Researcher: The target is a PH (Pleckstrin Homology) domain-containing protein from Jatrophihabitans sp. GAS493.

Target sequence: MVCALTLFISISISKRRWSRIPTFVPAGGWGAVCVDARSRYAWRGMLLESSGLRLVTAKGMTVGTLSWRDIAETDVGAVTVANTVVSHVGLILTLKTGRTLQFLFPSPTTMMTYPSGLALRAASEIDRRRGAAIPSDFVWPQE

Starting minibinder: MKSIVEIAVERELEAIRRGIEAAGGNPLFLEGYRQLEEAFAKSPLEERKKLIRAFIQWLEDNA

Structure prediction before any mutation:
Amino acid sequence: MVCALTLFISISISKRRWSRIPTFVPAGGWGAVCVDARSRYAWRGMLLESSGLRLVTAKGMTVGTLSWRDIAETDVGAVTVANTVVSHVGLILTLKTGRTLQFLFPSPTTMMTYPSGLALRAASEIDRRRGAAIPSDFVWPQE
Amino acid sequence: MKSIVEIAVERELEAIRRGIEAAGGNPLFLEGYRQLEEAFAKSPLEERKKLIRAFIQWLEDNA
Repeated sequence: MVCALTLFISISISKRRWSRIPTFVPAGGWGAVCVDARSRYAWRGMLLESSGLRLVTAKGMTVGTLSWRDIAETDVGAVTVANTVVSHVGLILTLKTGRTLQFLFPSPTTMMTYPSGLALRAASEIDRRRGAAIPSDFVWPQE
Repeated sequence: MKSIVEIAVERELEAIRRGIEAAGGNPLFLEGYRQLEEAFAKSPLEERKKLIRAFIQWLEDNA
């Protein structure tokens, strides 16, 4: 049984462990802590760079990369954690191979919730960098 | 009964407004938000997601 003090300490350790992720983001880049929903609790730093997406450990060691041209589609939708019935709003990447990658974005304050705003922001930042126009007939105001 | 995605998108619409106001209420961004809100109200969920993502890009482009 986890008491409130133990939970607070665990959150603090996780925030400290993952606090370095912003320092790995290149100039003009974007990054966030994420969880690979298909690998069950596989925590990563997601770094968006000019050439592609890089997944790193908490210490910044690369564990995977994905070129922008390998992504066919981005979506924000219900992401079910592997081997559970629990769904959260997350990022869904469909690769040109047809494979999907699914990520959740923990709140930087609690590390225990997955605010949808981070998933929406990540999707927007990915599309910007891969040069995909988000389909919209709407024209926003100028100047 | 709304899906978790539909609820999240509605909450994000409000969070965007609060973020614009908290950053000083830039009149260009507030007018863009008004247009987003109007389009959002007329749109089904899949279009609402695209509108928010496009608006986020527009905000970043004009920041």

Modeller: All structures and binding outcomes here are computed, not measured.

Researcher: In the first trial, how do the binder changes A8K and E47L affect complex formation?

Modeller: It is predicted to be strongly disfavoured, with no reliable pose. A8 only grazes target V89 and S116, and E47 has no consistent partner. A long, charged lysine may not fit where alanine sits, but either change could be responsible.

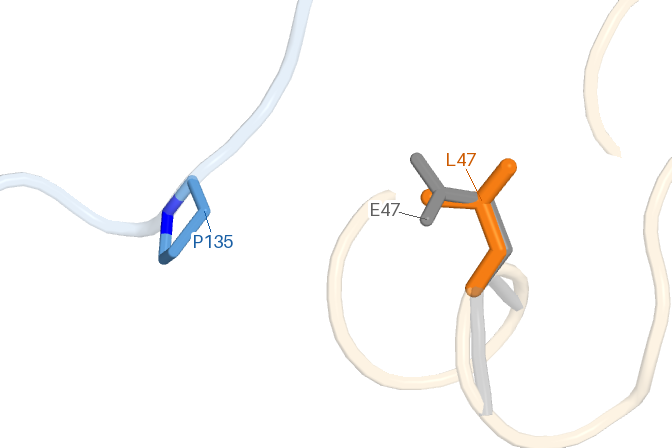
E47L overlaid on the earlier pose near target P135, with the old side chain gray, the new one orange and the target blue. Dashes in these pictures mark polar contacts in a single prediction; only those that persist from model to model count as bonds in the text.

Researcher: Is Q35M with W58F worth pursuing?

Modeller: Yes, predicted binding improves, and this becomes the working design. In helix 2, Q35 rests on target F138, W140 and P141, while M35 keeps only P141. In helix 3, F58 still covers W140 and P141 but loses tryptophan's hydrogen bond to the P141 backbone. Less polar side chains may suit this aromatic loop, though neither change is isolated.

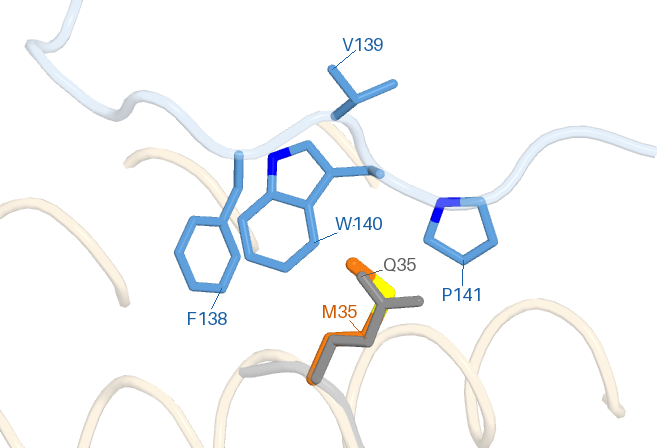
Q35M beside target F138, V139, W140 and P141.

Researcher: Would E12A outperform the working design?

Modeller: No, it is predicted to underperform. E12, in helix 1, lies against target G117 and L120 and hydrogen-bonds to the G117 backbone. Alanine only brushes S116 and L120, so it is probably too short to fill this site.

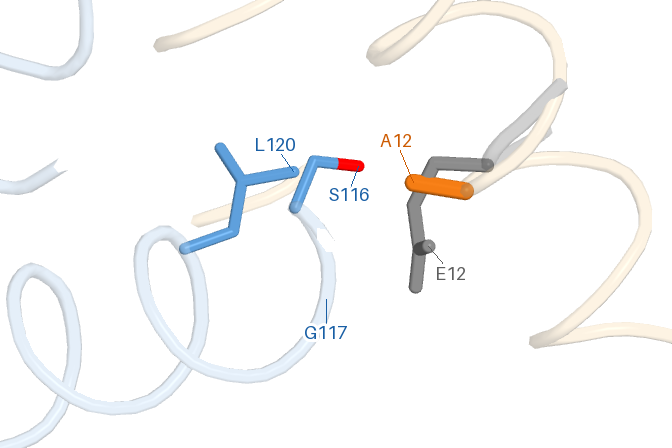
E12A near target S116, G117 and L120.

Researcher: I only have budget for improvements. Does R53N qualify?

Modeller: It doesn't; predicted binding goes down. R53, in helix 3, lies along target L120, A123 and I134 and forms a salt bridge with D127. Asparagine touches S124 and hydrogen-bonds to D127, but lacks the charge and reach that this site seems to reward.

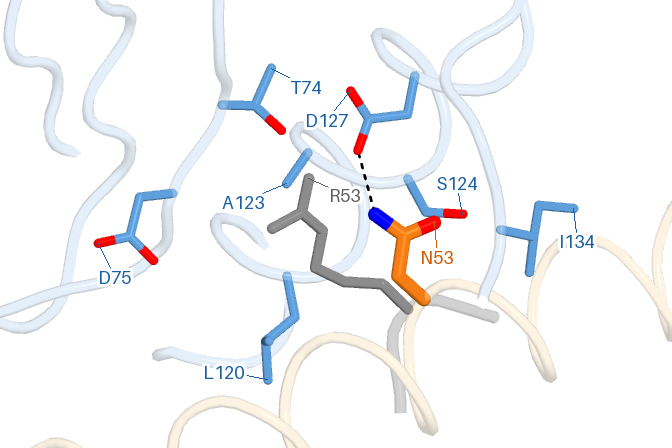
R53N among target T74, L120, A123, S124, D127 and I134.

Researcher: What do you predict for L51K with E60D?

Modeller: Complex formation should be about the same, so the working design stays. L51 hardly meets the target, whereas K51 pairs with its D137 and rests on F138. D60 keeps the salt bridge to target R121 and adds R128. Binder K50 and Q57 lose contacts, perhaps cancelling those gains.

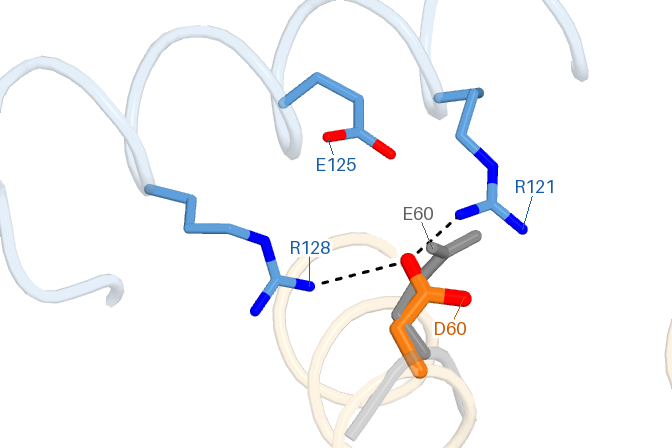
E60D near target R121, E125 and R128.

Researcher: Is A39E with L51E worth taking further?

Modeller: No, it is predicted to bind far worse, and no dependable pose emerges. A39 sits against target F138, and L51 skims S136 and W140. Two new negative charges may be unwelcome by this loop, which carries both aromatic rings and the acidic D137.

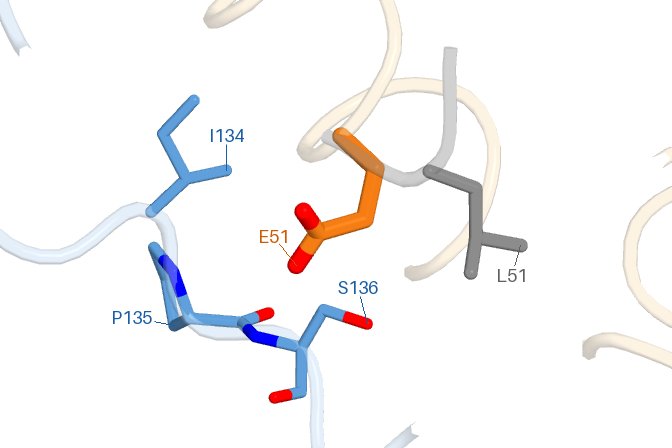
L51E overlaid on the earlier pose near target I134, P135 and S136.

Researcher: Is it fair to say V5M with E12R beats the working design?

Modeller: No, it falls far behind in the predictions, without a credible pose. V5 fits against target G77 and A78 on a strand, and E12 meets G117 and L120. Methionine could crowd the strand, or arginine could disrupt the G117 contact; the pair doesn't tell us which.

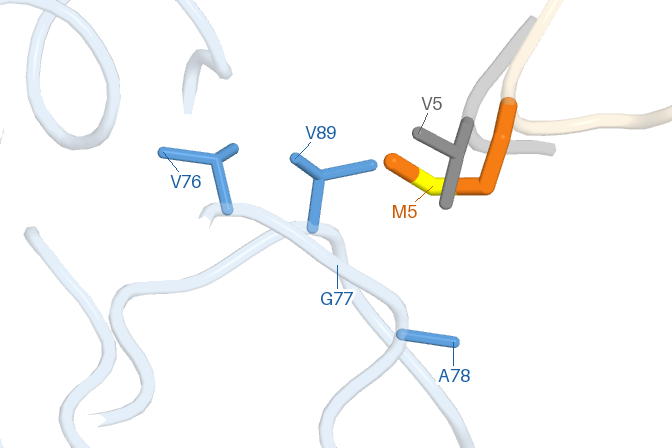
V5M overlaid on the earlier pose near target V76, G77, A78 and V89.

Researcher: Does E12M with I52Y earn a place in the budget?

Modeller: It doesn't; expected binding drops sharply and the pose becomes uncertain. E12 and I52 both lean on target L120. Methionine cannot replace glutamate's hydrogen bond to G117, and tyrosine may be too bulky for isoleucine's space.

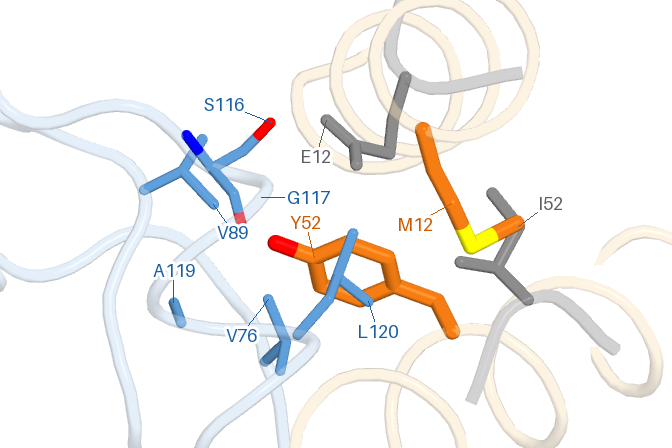
E12M and I52Y overlaid on the earlier pose near target V76, V89, S116, G117 and L120.

Researcher: How would E47R with I56L affect complex formation?

Modeller: It is predicted to be favoured, and both changes enter the working design. E47 only grazes target P135, while R47 forms a salt bridge with D137. L56 covers target L120, R121 and S124 just as isoleucine does. The new charge pair is a plausible cause, though leucine's greater liking for helices could contribute.

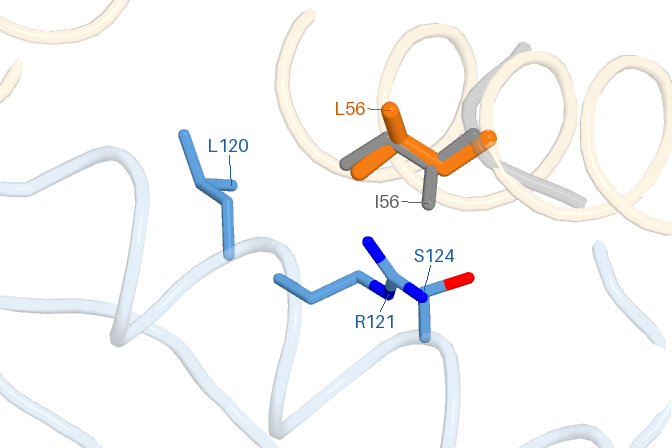
I56L against target L120, R121 and S124.

Researcher: Should I pursue L36V with F58W?

Modeller: No, modelled binding is worse. V36 keeps leucine's contact with target W140 and adds F138, while W58 covers W140 and P141 as phenylalanine does. Binder R53 loses touch with target L120, but the local contacts don't explain the decline.

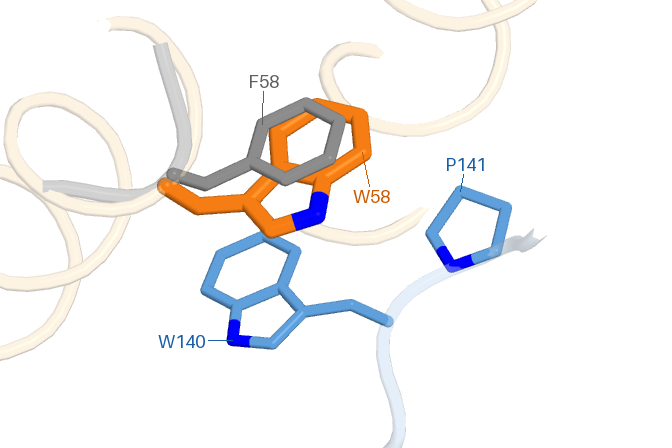
F58W beside target W140 and P141.

Researcher: Does K50W with E60M outperform the working design?

Modeller: No, it is expected to bind less well. W50 keeps lysine's contact with target P135 and adds F138. M60 spreads over target R121, S124, E125 and R128 but gives up the salt bridge to R121. The extra packing may not repay that loss.

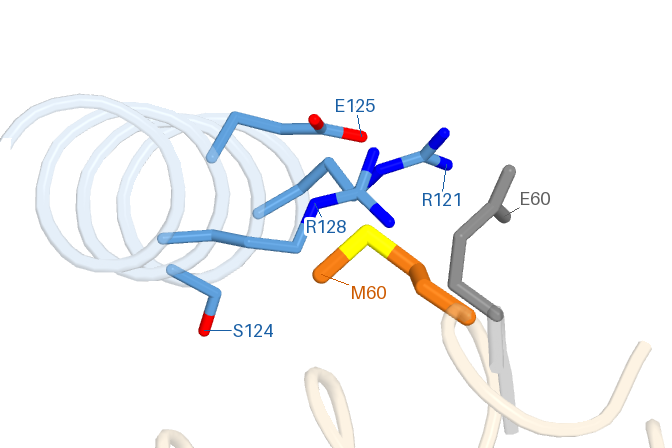
E60M among target R121, S124, E125 and R128.

Researcher: Would L36V with E60W qualify for funding?

Modeller: It wouldn't; predicted binding falls steeply. V36 again touches target F138 and W140. W60 rests on target R121 without glutamate's salt bridge or its contact with R128. A large neutral ring probably suits these arginines poorly, although L36V may share the blame.

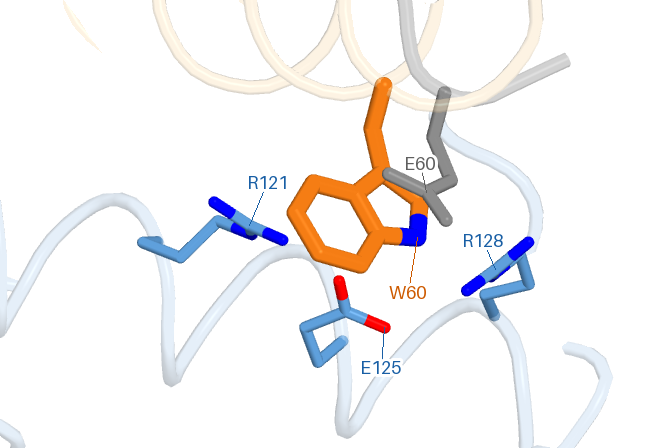
E60W near target R121, E125 and R128.

Researcher: What is the forecast for I4K with L51M?

Modeller: Complex formation is predicted to be heavily disfavoured. I4 nestles against target A78, S87, H88 and V89, whereas lysine offers only a hydrogen bond to the S87 backbone. M51 touches target F138 as leucine now does, so the lost packing at position 4 is the likelier cause.

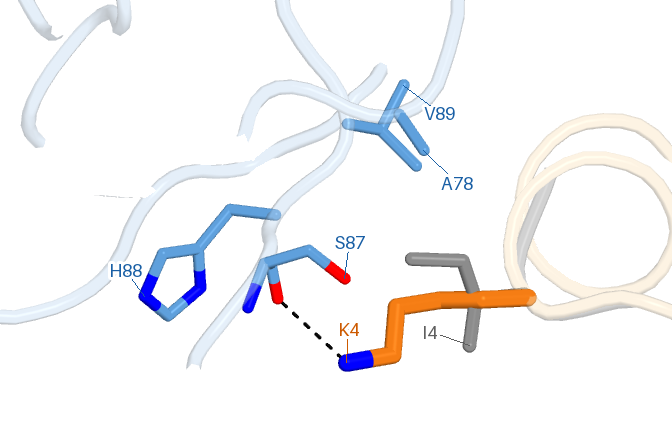
I4K beside target A78, S87, H88 and V89.

Researcher: Is F55Y worth pursuing?

Modeller: No, it is predicted to bind worse. Both rings rest on target W140, so the contacts give no clear reason. The added hydroxyl may be awkward to accommodate in nonpolar surroundings.

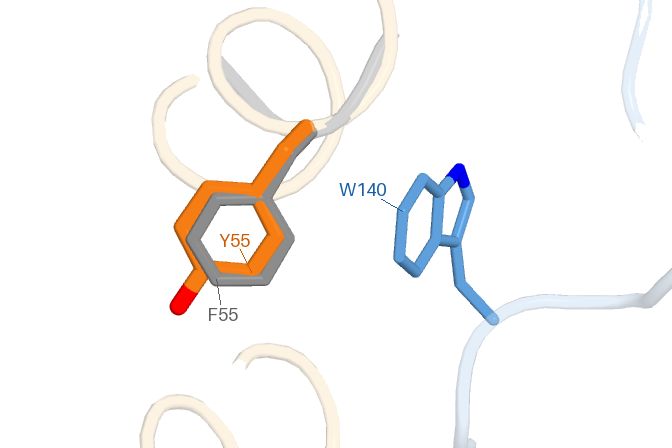
F55Y against target W140.

Researcher: Can I say L51V with R53A does better than the working design?

Modeller: No, the prediction is much worse. V51 largely withdraws from target F138. A53 gives up arginine's salt bridge to target D127, its hydrogen bond to the T74 backbone and its packing on T74, L120, A123 and S124. That fits the R53N result, though valine may add to the loss.

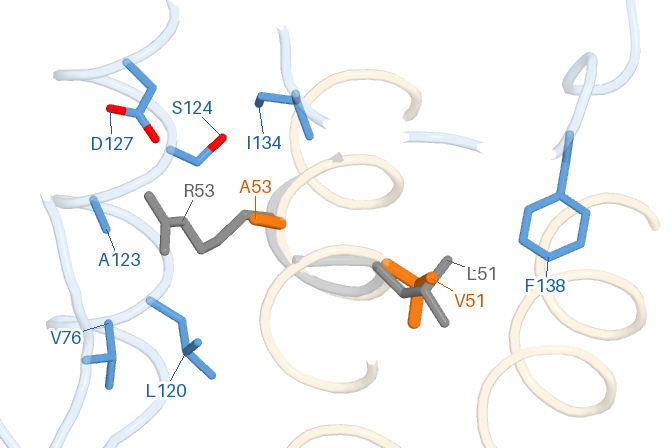
R53A and L51V near target L120, A123, S124, D127 and F138.

Researcher: Does F29L make the budget?

Modeller: It does; predicted binding goes up, and it joins the working design. Neither side chain at this helix 2 position makes lasting contact with the target, so contacts don't explain the gain. Leucine might help the binder's own helices settle together.

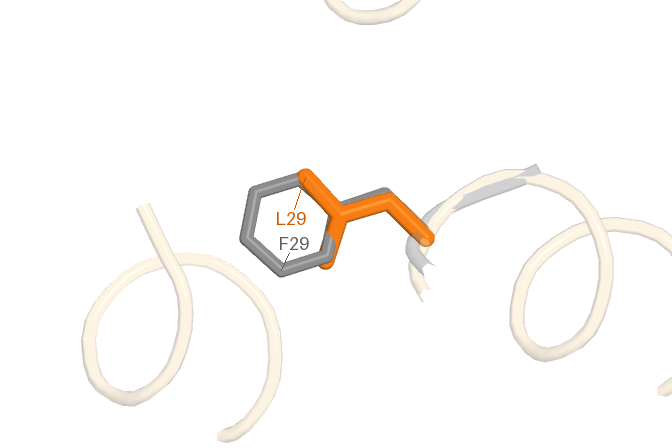
F29L, with no target residue close enough to be drawn.

Researcher: What happens to complex formation with A54F and F55L?

Modeller: It is predicted to be much less favourable. F54 extends alanine's contact with target I134 to A133 and P135, and L55 still touches W140. The new ring may displace the target's loop, as binder K50 loses P135, or leucine may be a poor substitute for an aromatic partner to W140.

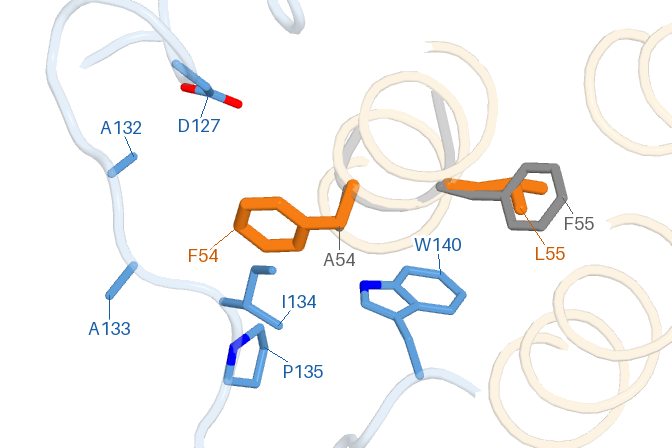
A54F and F55L near target A133, I134, P135 and W140.

Researcher: Which design comes out best, and what does this target want?

Modeller: The best carries F29L, Q35M, E47R, I56L and W58F. It is predicted to bind far better than the start, with a confidently modelled interface.

Final sequence: MKSIVEIAVERELEAIRRGIEAAGGNPLLLEGYRMLEEAFAKSPLERRKKLIRAFLQFLEDNA

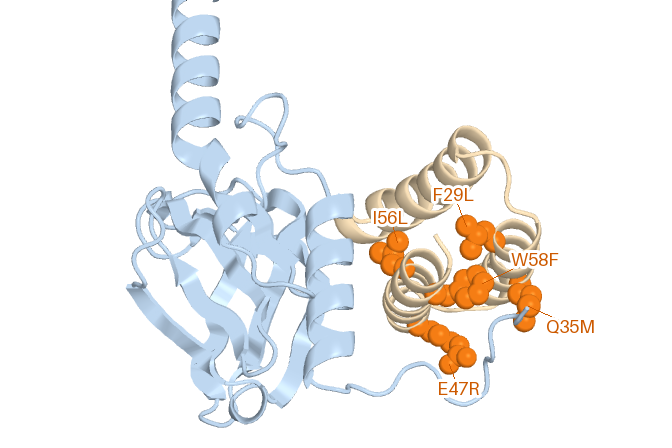
The final complex, with the target pale blue, the binder pale orange and the changed side chains as orange spheres.

Modeller: The predictions favour compact hydrophobic side chains at binder positions 4 and 5 against the target's strands, and at 52 and 56 against its L120. The target's loop from F138 to P141 suits a mostly nonpolar surface of M35, L36, A39, F55 and F58, with alanine at 54 beside target I134. Away from the interface, leucine is preferred to phenylalanine at 29.

They also favour well-placed charges: binder R53 facing target D127, an acid at 60 facing R121, and glutamate at 12 by L120. Binder K49 and D61 pair with target D75 and R128, though neither is varied. Arginine at 47 may help, but its bridge to D137 is not evident in the final model.

They argue against shortening 12 or 53 and against adding a hydroxyl at 55. Less certainly, since the evidence comes from paired changes, they discourage lysine at 4 or 8, acids at 39 and 51, neutral residues at 60, and bulky rings at 52 or 54. Extra contacts alone often fail to improve predicted binding.